# A nanobody against phosphoribosyl-ATP pyrophosphatase

A tyrosine at the start of a helix, just past a short glycine-containing loop, marks this site on phosphoribosyl-ATP pyrophosphatase, a histidine biosynthesis enzyme from Bacillota. The binder was a nanobody of 114 residues. All structures and outcomes described here were predicted by computation, and none was measured in an assay.

Target sequence: MEDVLTELYEVVTQRHENPQEGSYTCYLFDQGLDKILKKVGEESAETIIAAKNGIKEDTVGEISDLLFHLVVMMKNEGITPDDVKAELSKRHQKSGNLKKFHQVDKNT

Starting nanobody: DVQLQESGGGLVQAGGSLRLSCAASGSVDRFLMIGWWRQAPGKEREFVARIIGKTQTELADSVKGRFTISIDSAENTLALQMNRLKPEDTAVYYCFADDYRVYWGQGTQVTVSS

Predicted structure:
């Protein structure tokens, strides 16, 4: 299974290219950016509320809903999973303090 | 998979009321969007009403003020209350739901006689 970001993006992309009656994803694209952004904000607030309530199953659900809406926003704006992964990988390199010809010797 | 089953259709005089129900095999509270479409003979399917994210309702202009959509969490059903029915409301009414996949019911016939 690839990471969830890539898998969600593929599903959302399919919905974007193959419109279906009754599809919530298609509804979001038809409504446009302002609606999509509103949903991102709403799901962010719901995630905070769920986390403060302390019920894990609810929090997992709200995190999943937030991630989905972020992916819809990404597709609408032409942002790919690779764009986000590249930025995150760049931050790991900076904090990892890696150099060329880094000592690769193993300790024992 | 989710299964959807409509009920409550039938024959009614113009000006009358009907209440449609849609039972789901999964929890109706977890759908991202749930609602109703309808199709009259020889016509394209048209949107009727939907609930988005459990709280936002939207109705087609042609049914605003006459139809009400709601979720009954205790019975795990979606309902469509149809008041002041007109002959042009005659159609097969389909329940639909989306939880990243779109599911459709088999439809229930509503016939409004003049």
């Amino acid at each position: 299974m690839e990471d969830v970001l890539t898998e969600l993006y593929e599903v959302v992309t399919q919905r974007h290219e193959n419109p279906q009656e009754g599809s919530y994803t298609c509804y979001l694209f038809d409504q446009g950016l302002d609606k999509i952004l509103k949903k991102v904000g709403e799901e962010s607030a719901e995630t905070i509320i769920a986390a403060k309530n302390g019920i894990k199953e609810d929090t997992v659900g709200e995190i999943s809903d937030l991630l989905f809406h972020l992916v819809v926003m990404m597709k609408n704006e032409g942002i790919t999973p690779d764009d986000v992964k590249a930025e995150l990988s760049k931050r790991h390199q900076k904090s990892g303090n890696l150099k060329k010809f880094h000592q690769v010797d193993k300790n024992t | 998979d989710v299964q959807l089953q409509e009920s409550g259709g039938g024959l009614v005089q113009a000006g009358g009321s009907l209440r449609l129900s849609c039972a789901a095999s999964g929890s109706v509270d977890r759908f991202l969007m749930i609602g109703w479409w309808r199709q009259a003979p020889g016509k394209e399917r048209e949107f009727v009403a939907r609930i988005i994210g459990k709280t936002q309702t939207e109705l087609a202009d042609s049914v605003k003020g006459r139809f009400t959509i709601s979720i009954d969490s205790a019975e795990n059903t979606l309902a469509l209350q149809m008041n002041r029915l007109k002959p042009e409301d005659t159609a097969v009414y389909y329940c639909f739901a989306d939880d990243y996949r779109v599911y459709w019911g088999q439809g229930t016939q509503v016939t409004v006689s003049s």

Residues are numbered sequentially along each chain, not by an antibody scheme. The target's tyrosine, Y24, initially met L32 and M33 of the nanobody's CDR1, I52 of CDR2 and D98 of CDR3. CDR2 also reached the target's Y27 and K35, while CDR3 and the framework covered its E21, G22 and S23 loop. Each candidate was built from, and compared with, the best design so far.

## D98P

In CDR3, D98 lay against the target's S23 and Y24 and hydrogen-bonded to the Y24 backbone. Proline in its place was disfavored by the calculation, and the starting design was kept. No reliable binding pose emerged. Proline cannot reproduce that bond and restricts its own backbone, which may have distorted the loop.

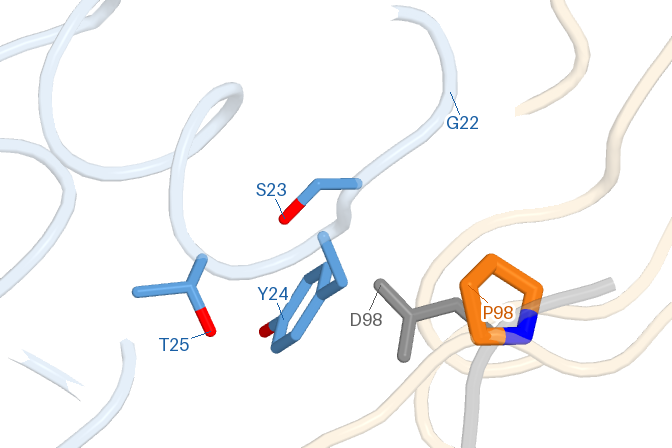
D98P near the target's G22, S23, Y24 and T25, with the old side chain gray, the new one orange and target residues blue. Here and below, any dashes link polar atoms that lie close in one sampled model; the discussion ignores those that don't recur across predictions.

## L32N

L32 of CDR1 rested on the target's Y24. With asparagine there, the score was essentially unchanged, and leucine stayed. N32 still touched Y24, although the binder lost its R45 salt bridge to E21 and its E58 hydrogen bond to Y27. Leucine's hydrophobicity apparently contributed little.

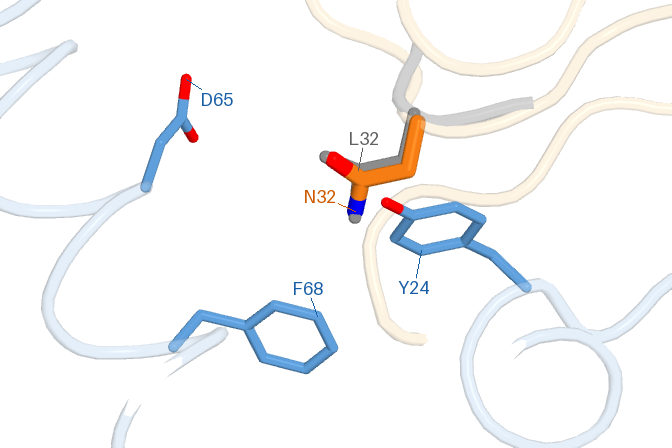
L32N beside the target's Y24, D65 and F68.

## I52V

In CDR2, I52 lay against the target's Y24 and Y27. The calculation favored valine, and this candidate became the best design so far. V52 touched both tyrosines with one carbon fewer. It may have fitted more comfortably, but the contacts themselves did not explain the gain.

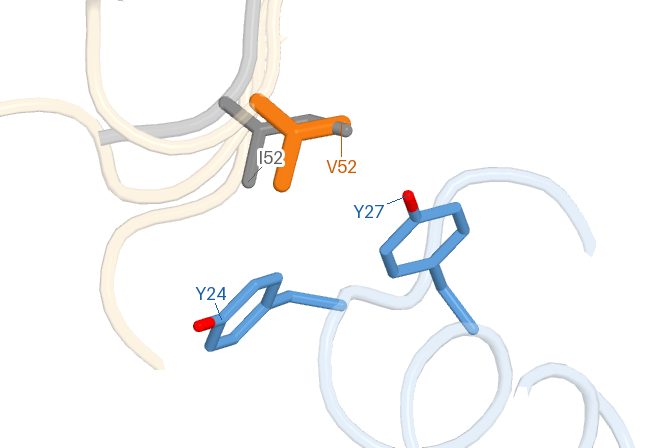
I52V beside the target's Y24 and Y27.

## L32F+Y100G

The binder's L32 touched Y24, while Y100 of CDR3 lay on the target's F68, hydrogen-bonded to D65 and bonded through its backbone to R15. The pair of substitutions was neutral by the score and was set aside. F32 spread across Y24, D65, F68 and H69, whereas G100 only grazed R15. A gain at one position could have offset a loss at the other.

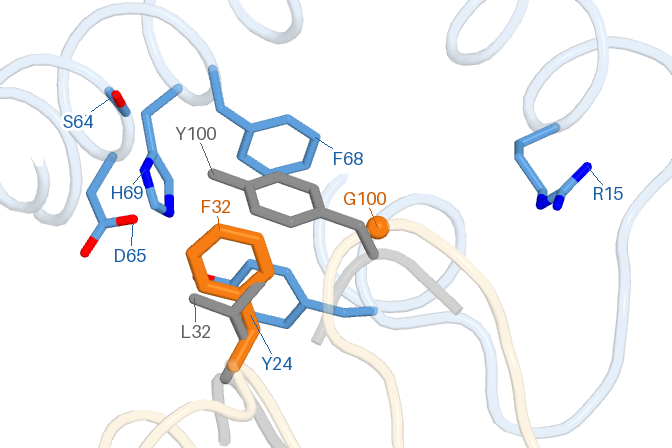
L32F+Y100G among the target's R15, Y24, S64, D65, F68 and H69.

## D98G

Glycine removed the CDR3 side chain that had touched the target's S23 and Y24 and bonded to the Y24 backbone. The calculation was indifferent, so aspartate remained. G98 made only faint contact with G22 and Y24. The hydrogen bond thus seemed dispensable, suggesting that proline's difficulty had been its shape or rigidity.

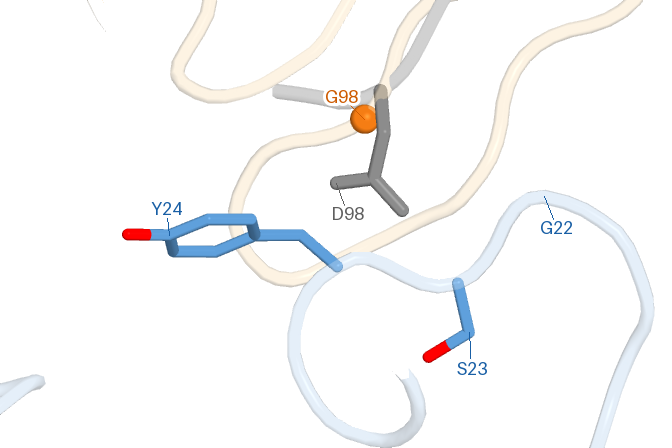
D98G beside the target's G22, S23 and Y24.

## L32F+D98L

Both L32 and D98 of the binder touched the target's Y24, the aspartate also bonding to its backbone. This candidate was far inferior by the score and was dropped. It yielded no dependable pose. Since F32 had been accommodated earlier, suspicion fell on a branched hydrocarbon crowding the polar backbone, though D98L was never tested alone.

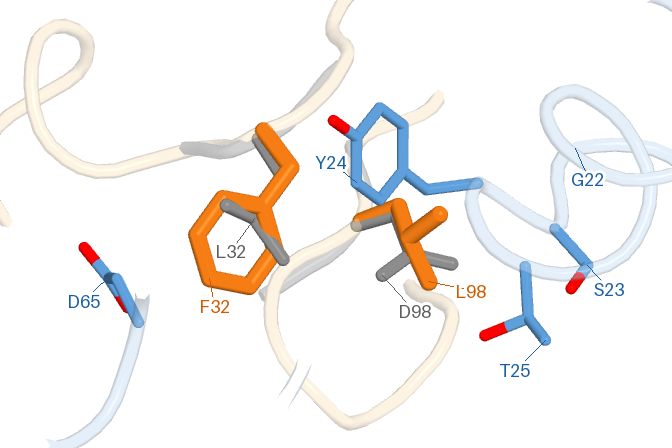
L32F+D98L overlaid on the earlier design's pose, near the target's G22, S23, Y24, T25 and D65.

## D98N

Asparagine kept the shape of the binder's D98, which met S23 and Y24, but removed its charge. The score hardly moved, and the substitution was not retained. N98 touched the same residues and hydrogen-bonded to the backbones of G22 and Y24. Elsewhere, the binder's R30 paired with the target's D58, and L32 reached F68. Negative charge at position 98 appeared unnecessary.

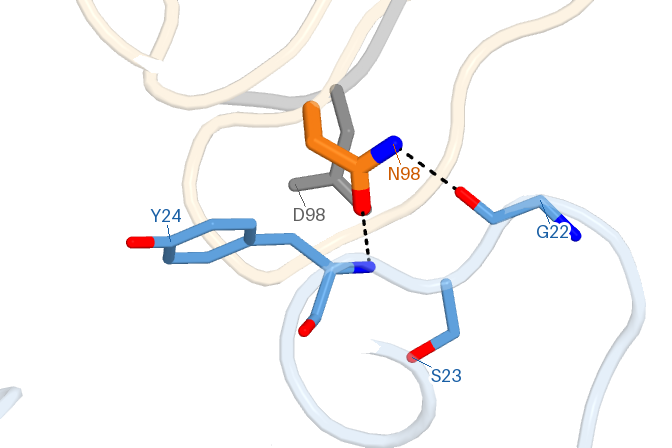
D98N beside the target's G22, S23 and Y24.

## L32Q+V102L

The binder's L32 rested on Y24, and V102 of CDR3 covered the target's G22 and S23. Neither favored nor disfavored by the calculation, this pair was left behind. Q32 kept Y24 and hydrogen-bonded to D65, while L102 touched only G22. The binder's D98 gained a salt bridge to R15, but its Q56 lost a bond to Y27. These exchanges may have balanced.

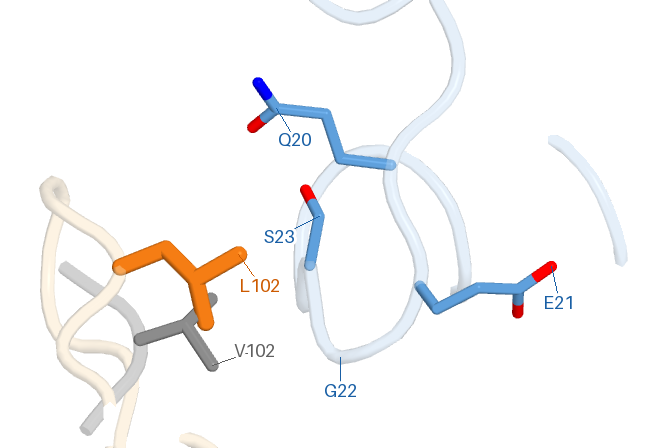
V102L beside the target's Q20, E21, G22 and S23.

## V102Y

Tyrosine put an aromatic ring where the binder's V102 had covered G22 and S23. The result was inferior by the score, and valine stayed. Y102 hydrogen-bonded to the target's R15 and S23 and touched Q20, and the binder's R30 gained contacts with G61 and E62. However, D98 left S23, Y100 lost its bond to D65, and W104 left E21. The ring probably made its contacts by displacing its neighbors.

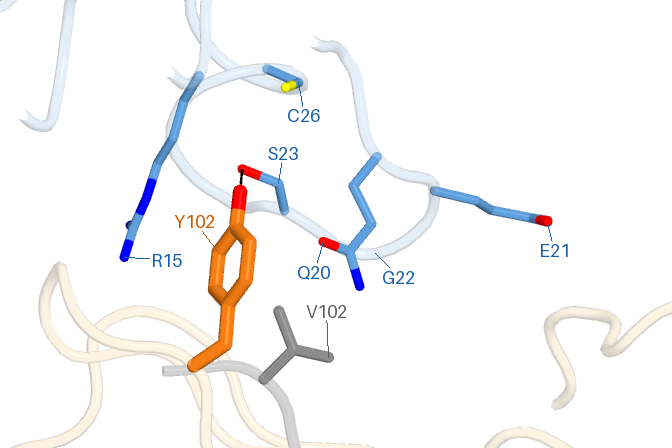
V102Y among the target's R15, Q20, E21, G22, S23 and C26.

## L32F

Phenylalanine alone now replaced L32, the CDR1 residue resting on Y24. Favored by the calculation, it was carried forward. F32 reached the target's Y24, D65, F68 and H69, although the binder's Y100 lost its bond to D65. The ring plausibly filled an aromatic patch that leucine, asparagine and glutamine covered only partly. The comparison also implied that Y100G had cancelled this benefit earlier.

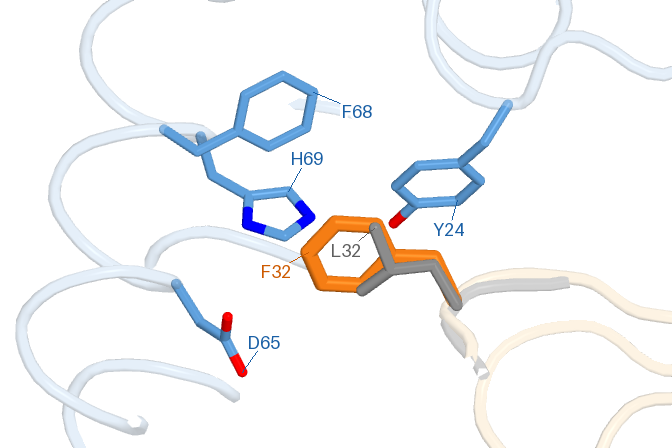
L32F among the target's Y24, D65, F68 and H69.

## V102T

Threonine exchanged a methyl group for a hydroxyl at the binder's V102, over the target's G22 and S23. This candidate proved superior by the score and became the best design so far. T102 touched only G22, with no new hydrogen bond to explain the gain. A compact polar group may suit this exposed loop better than a hydrocarbon or a large ring.

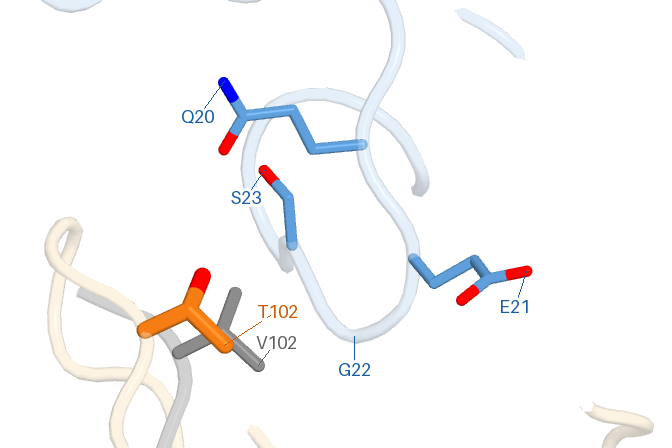
V102T beside the target's Q20, E21, G22 and S23.

## V52F+E58W

In CDR2, V52 touched the target's Y24 and Y27, and E58 lay against Y27 and hydrogen-bonded to it. The calculation strongly disfavored the aromatic pair, which was discarded. No credible pose was found. The added bulk may have overcrowded Y27, but the effects of the two substitutions could not be separated.

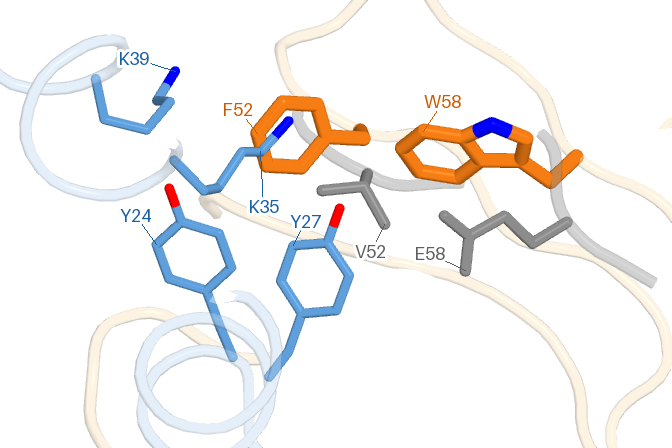
V52F+E58W near the target's Y24, Y27, K35 and K39.

## T102N

The binder's T102 sat against the target's G22. Asparagine came out level by the score, so threonine was kept. N102 hydrogen-bonded to the G22 backbone. Its parity with threonine supported the inference that small size and polarity mattered more than any particular bond.

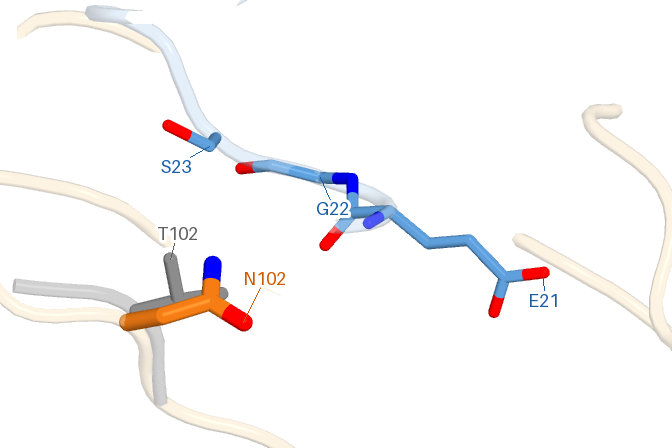
T102N beside the target's E21, G22 and S23.

## Q56E+D99R

Q56 of CDR2 hydrogen-bonded to the target's Y27 and K35, while D99 of CDR3 had no stable contact. The calculation favored the pair, and both were carried forward. E56 formed salt bridges with K35, K38 and K39, despite the like-charged E42 nearby, and R99 paired with the target's D65. The binder's V52 left Y24, and E58 no longer packed against Y27. Each new charge complemented its surroundings, though neither could be credited alone.

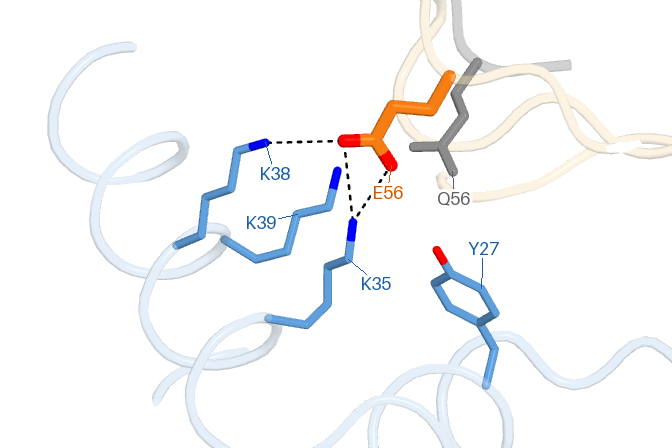
Q56E beside the target's Y27, K35, K38 and K39.

## R30K

R30 of CDR1 only brushed the target's G61. Lysine made no appreciable difference to the score, and arginine remained. K30 found no lasting partner. Elsewhere, the binder's R45 left E21, and E56 was no longer close to E42. Exchanging one positive side chain for another at the periphery seemed to matter little.

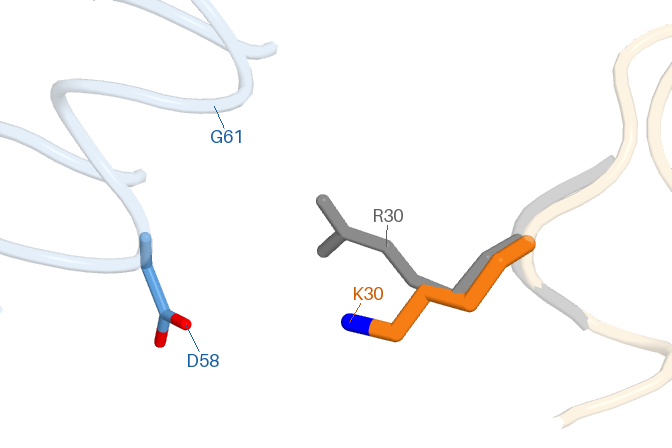
R30K near the target's D58 and G61.

## V52I

The binder's V52, now touching only Y27, was returned to isoleucine. The calculation showed no clear preference, and valine was kept. I52 regained the target's Y24, and the binder's E56 was again clear of E42. Valine's earlier advantage therefore appeared to depend on the surrounding residues.

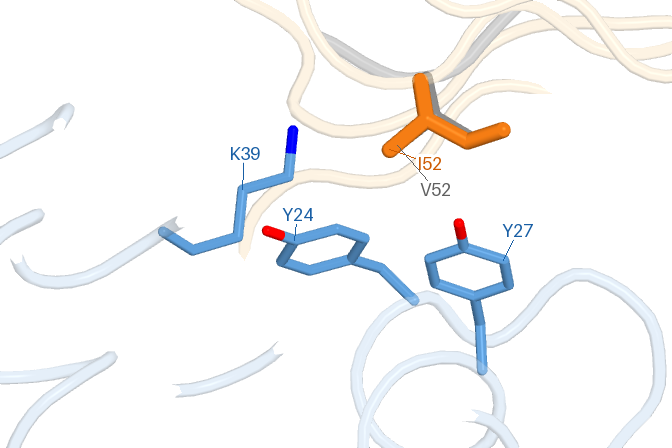
V52I beside the target's Y24, Y27 and K39.

## F31M+F96I

F31 of CDR1 had no persistent contact, while F96 of CDR3 lay on the target's G22. Superior by the score, this candidate became the best design so far. M31 remained unengaged, and I96 kept G22. The framework's W37 gained a hydrogen bond to E21 and contact with G22, and the binder's E58 again packed against Y27. Meanwhile R45 left E21, D98 left S23 and W104 left G22. The smaller isoleucine may have let the target loop settle against W37, but a contribution from M31 could not be excluded.

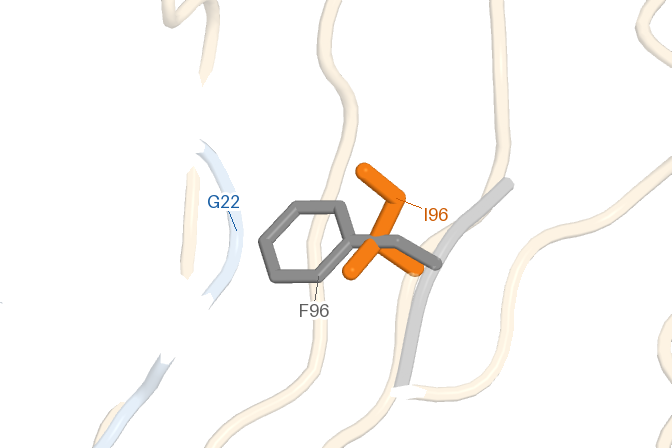
F96I beside the target's G22.

## V52F+I96T

The binder's V52 rested on Y27, and its I96 on G22. These substitutions were disfavored by the calculation and were not kept. F52 touched both Y24 and Y27, but T96 lost steady contact. The binder's W37 lost its bond to E21 and its E58 lost Y27, although R45 regained its salt bridge and D98 touched S23 again. Crowding at position 52, poorer packing at 96, or both could have been responsible.

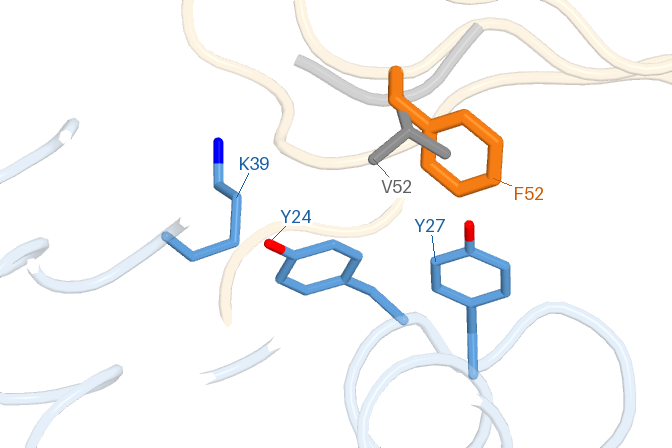
V52F beside the target's Y24, Y27 and K39.

## D98Q

The binder's D98 touched Y24 and bonded to its backbone. Glutamine, one methylene longer, was markedly inferior by the score, and aspartate stayed. Q98 preserved that bond and added S23, while the binder's E56, R99 and Y100 gained contacts with Y27, G61 and D65, respectively. Yet M33, I96 and T102 all lost the target's G22. Because asparagine and glycine had been tolerated, the extra length probably pushed the target loop away.

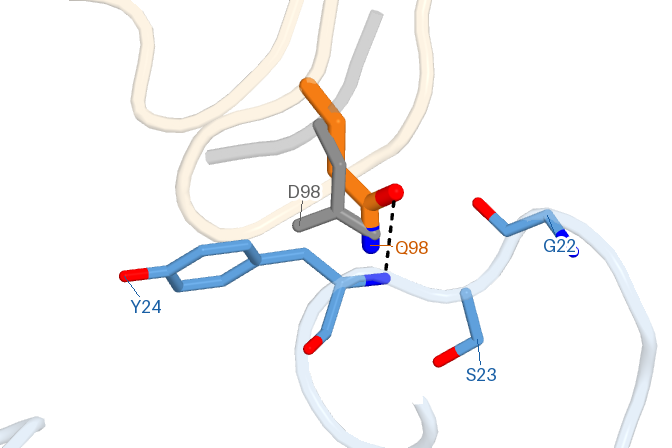
D98Q beside the target's G22, S23 and Y24.

## The final design

The best design overall carried F31M+L32F+I52V+Q56E+F96I+D99R+V102T. It was far superior to the starting nanobody by the score, and its interface was predicted with confidence.

Final nanobody: DVQLQESGGGLVQAGGSLRLSCAASGSVDRMFMIGWWRQAPGKEREFVARIVGKTETELADSVKGRFTISIDSAENTLALQMNRLKPEDTAVYYCIADRYRTYWGQGTQVTVSS

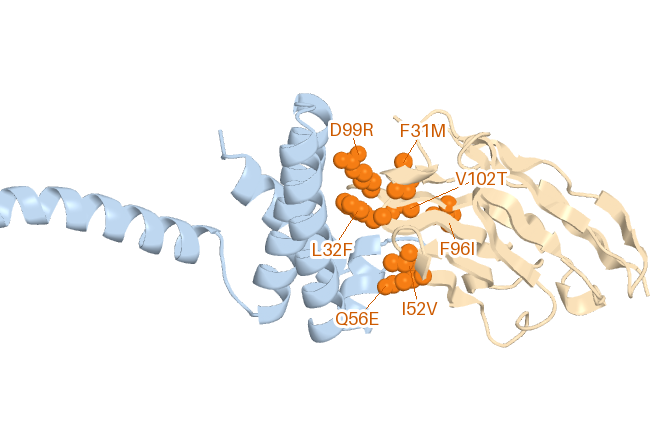
The final complex, with the target pale blue, the binder pale orange and side chains that differ from the start shown as orange spheres.

## What the target wants from a binder

The predictions favored aromatic coverage of the target's Y24, F68 and H69 by the binder's F32, with Y100 retained against F68 and D65. Beside the target's Y27, they favored a modest aliphatic residue at binder position 52, in designs that kept R50 and E58.

They also favored complementary charges, introduced together: E56 facing the target's K35, K38 and K39, and R99 facing D65. In the final model, the binder's R30 joined in by pairing with E62 and D65.

Around the target's E21 and G22, the preferred arrangement was a close fit made by the binder's M33, W37, I96 and W104, with a small polar residue such as threonine or asparagine at 102. Position 98, against the Y24 backbone, accepted aspartate, asparagine or glycine.

The predictions argued against proline or glutamine at 98 and tyrosine at 102. Leucine at 98, phenylalanine at 52, tryptophan at 58 and threonine at 96 were also suspect, though each appeared only in a disfavored pair. Added contacts did not improve predicted binding when they came at the cost of the fit around the target's glycine loop.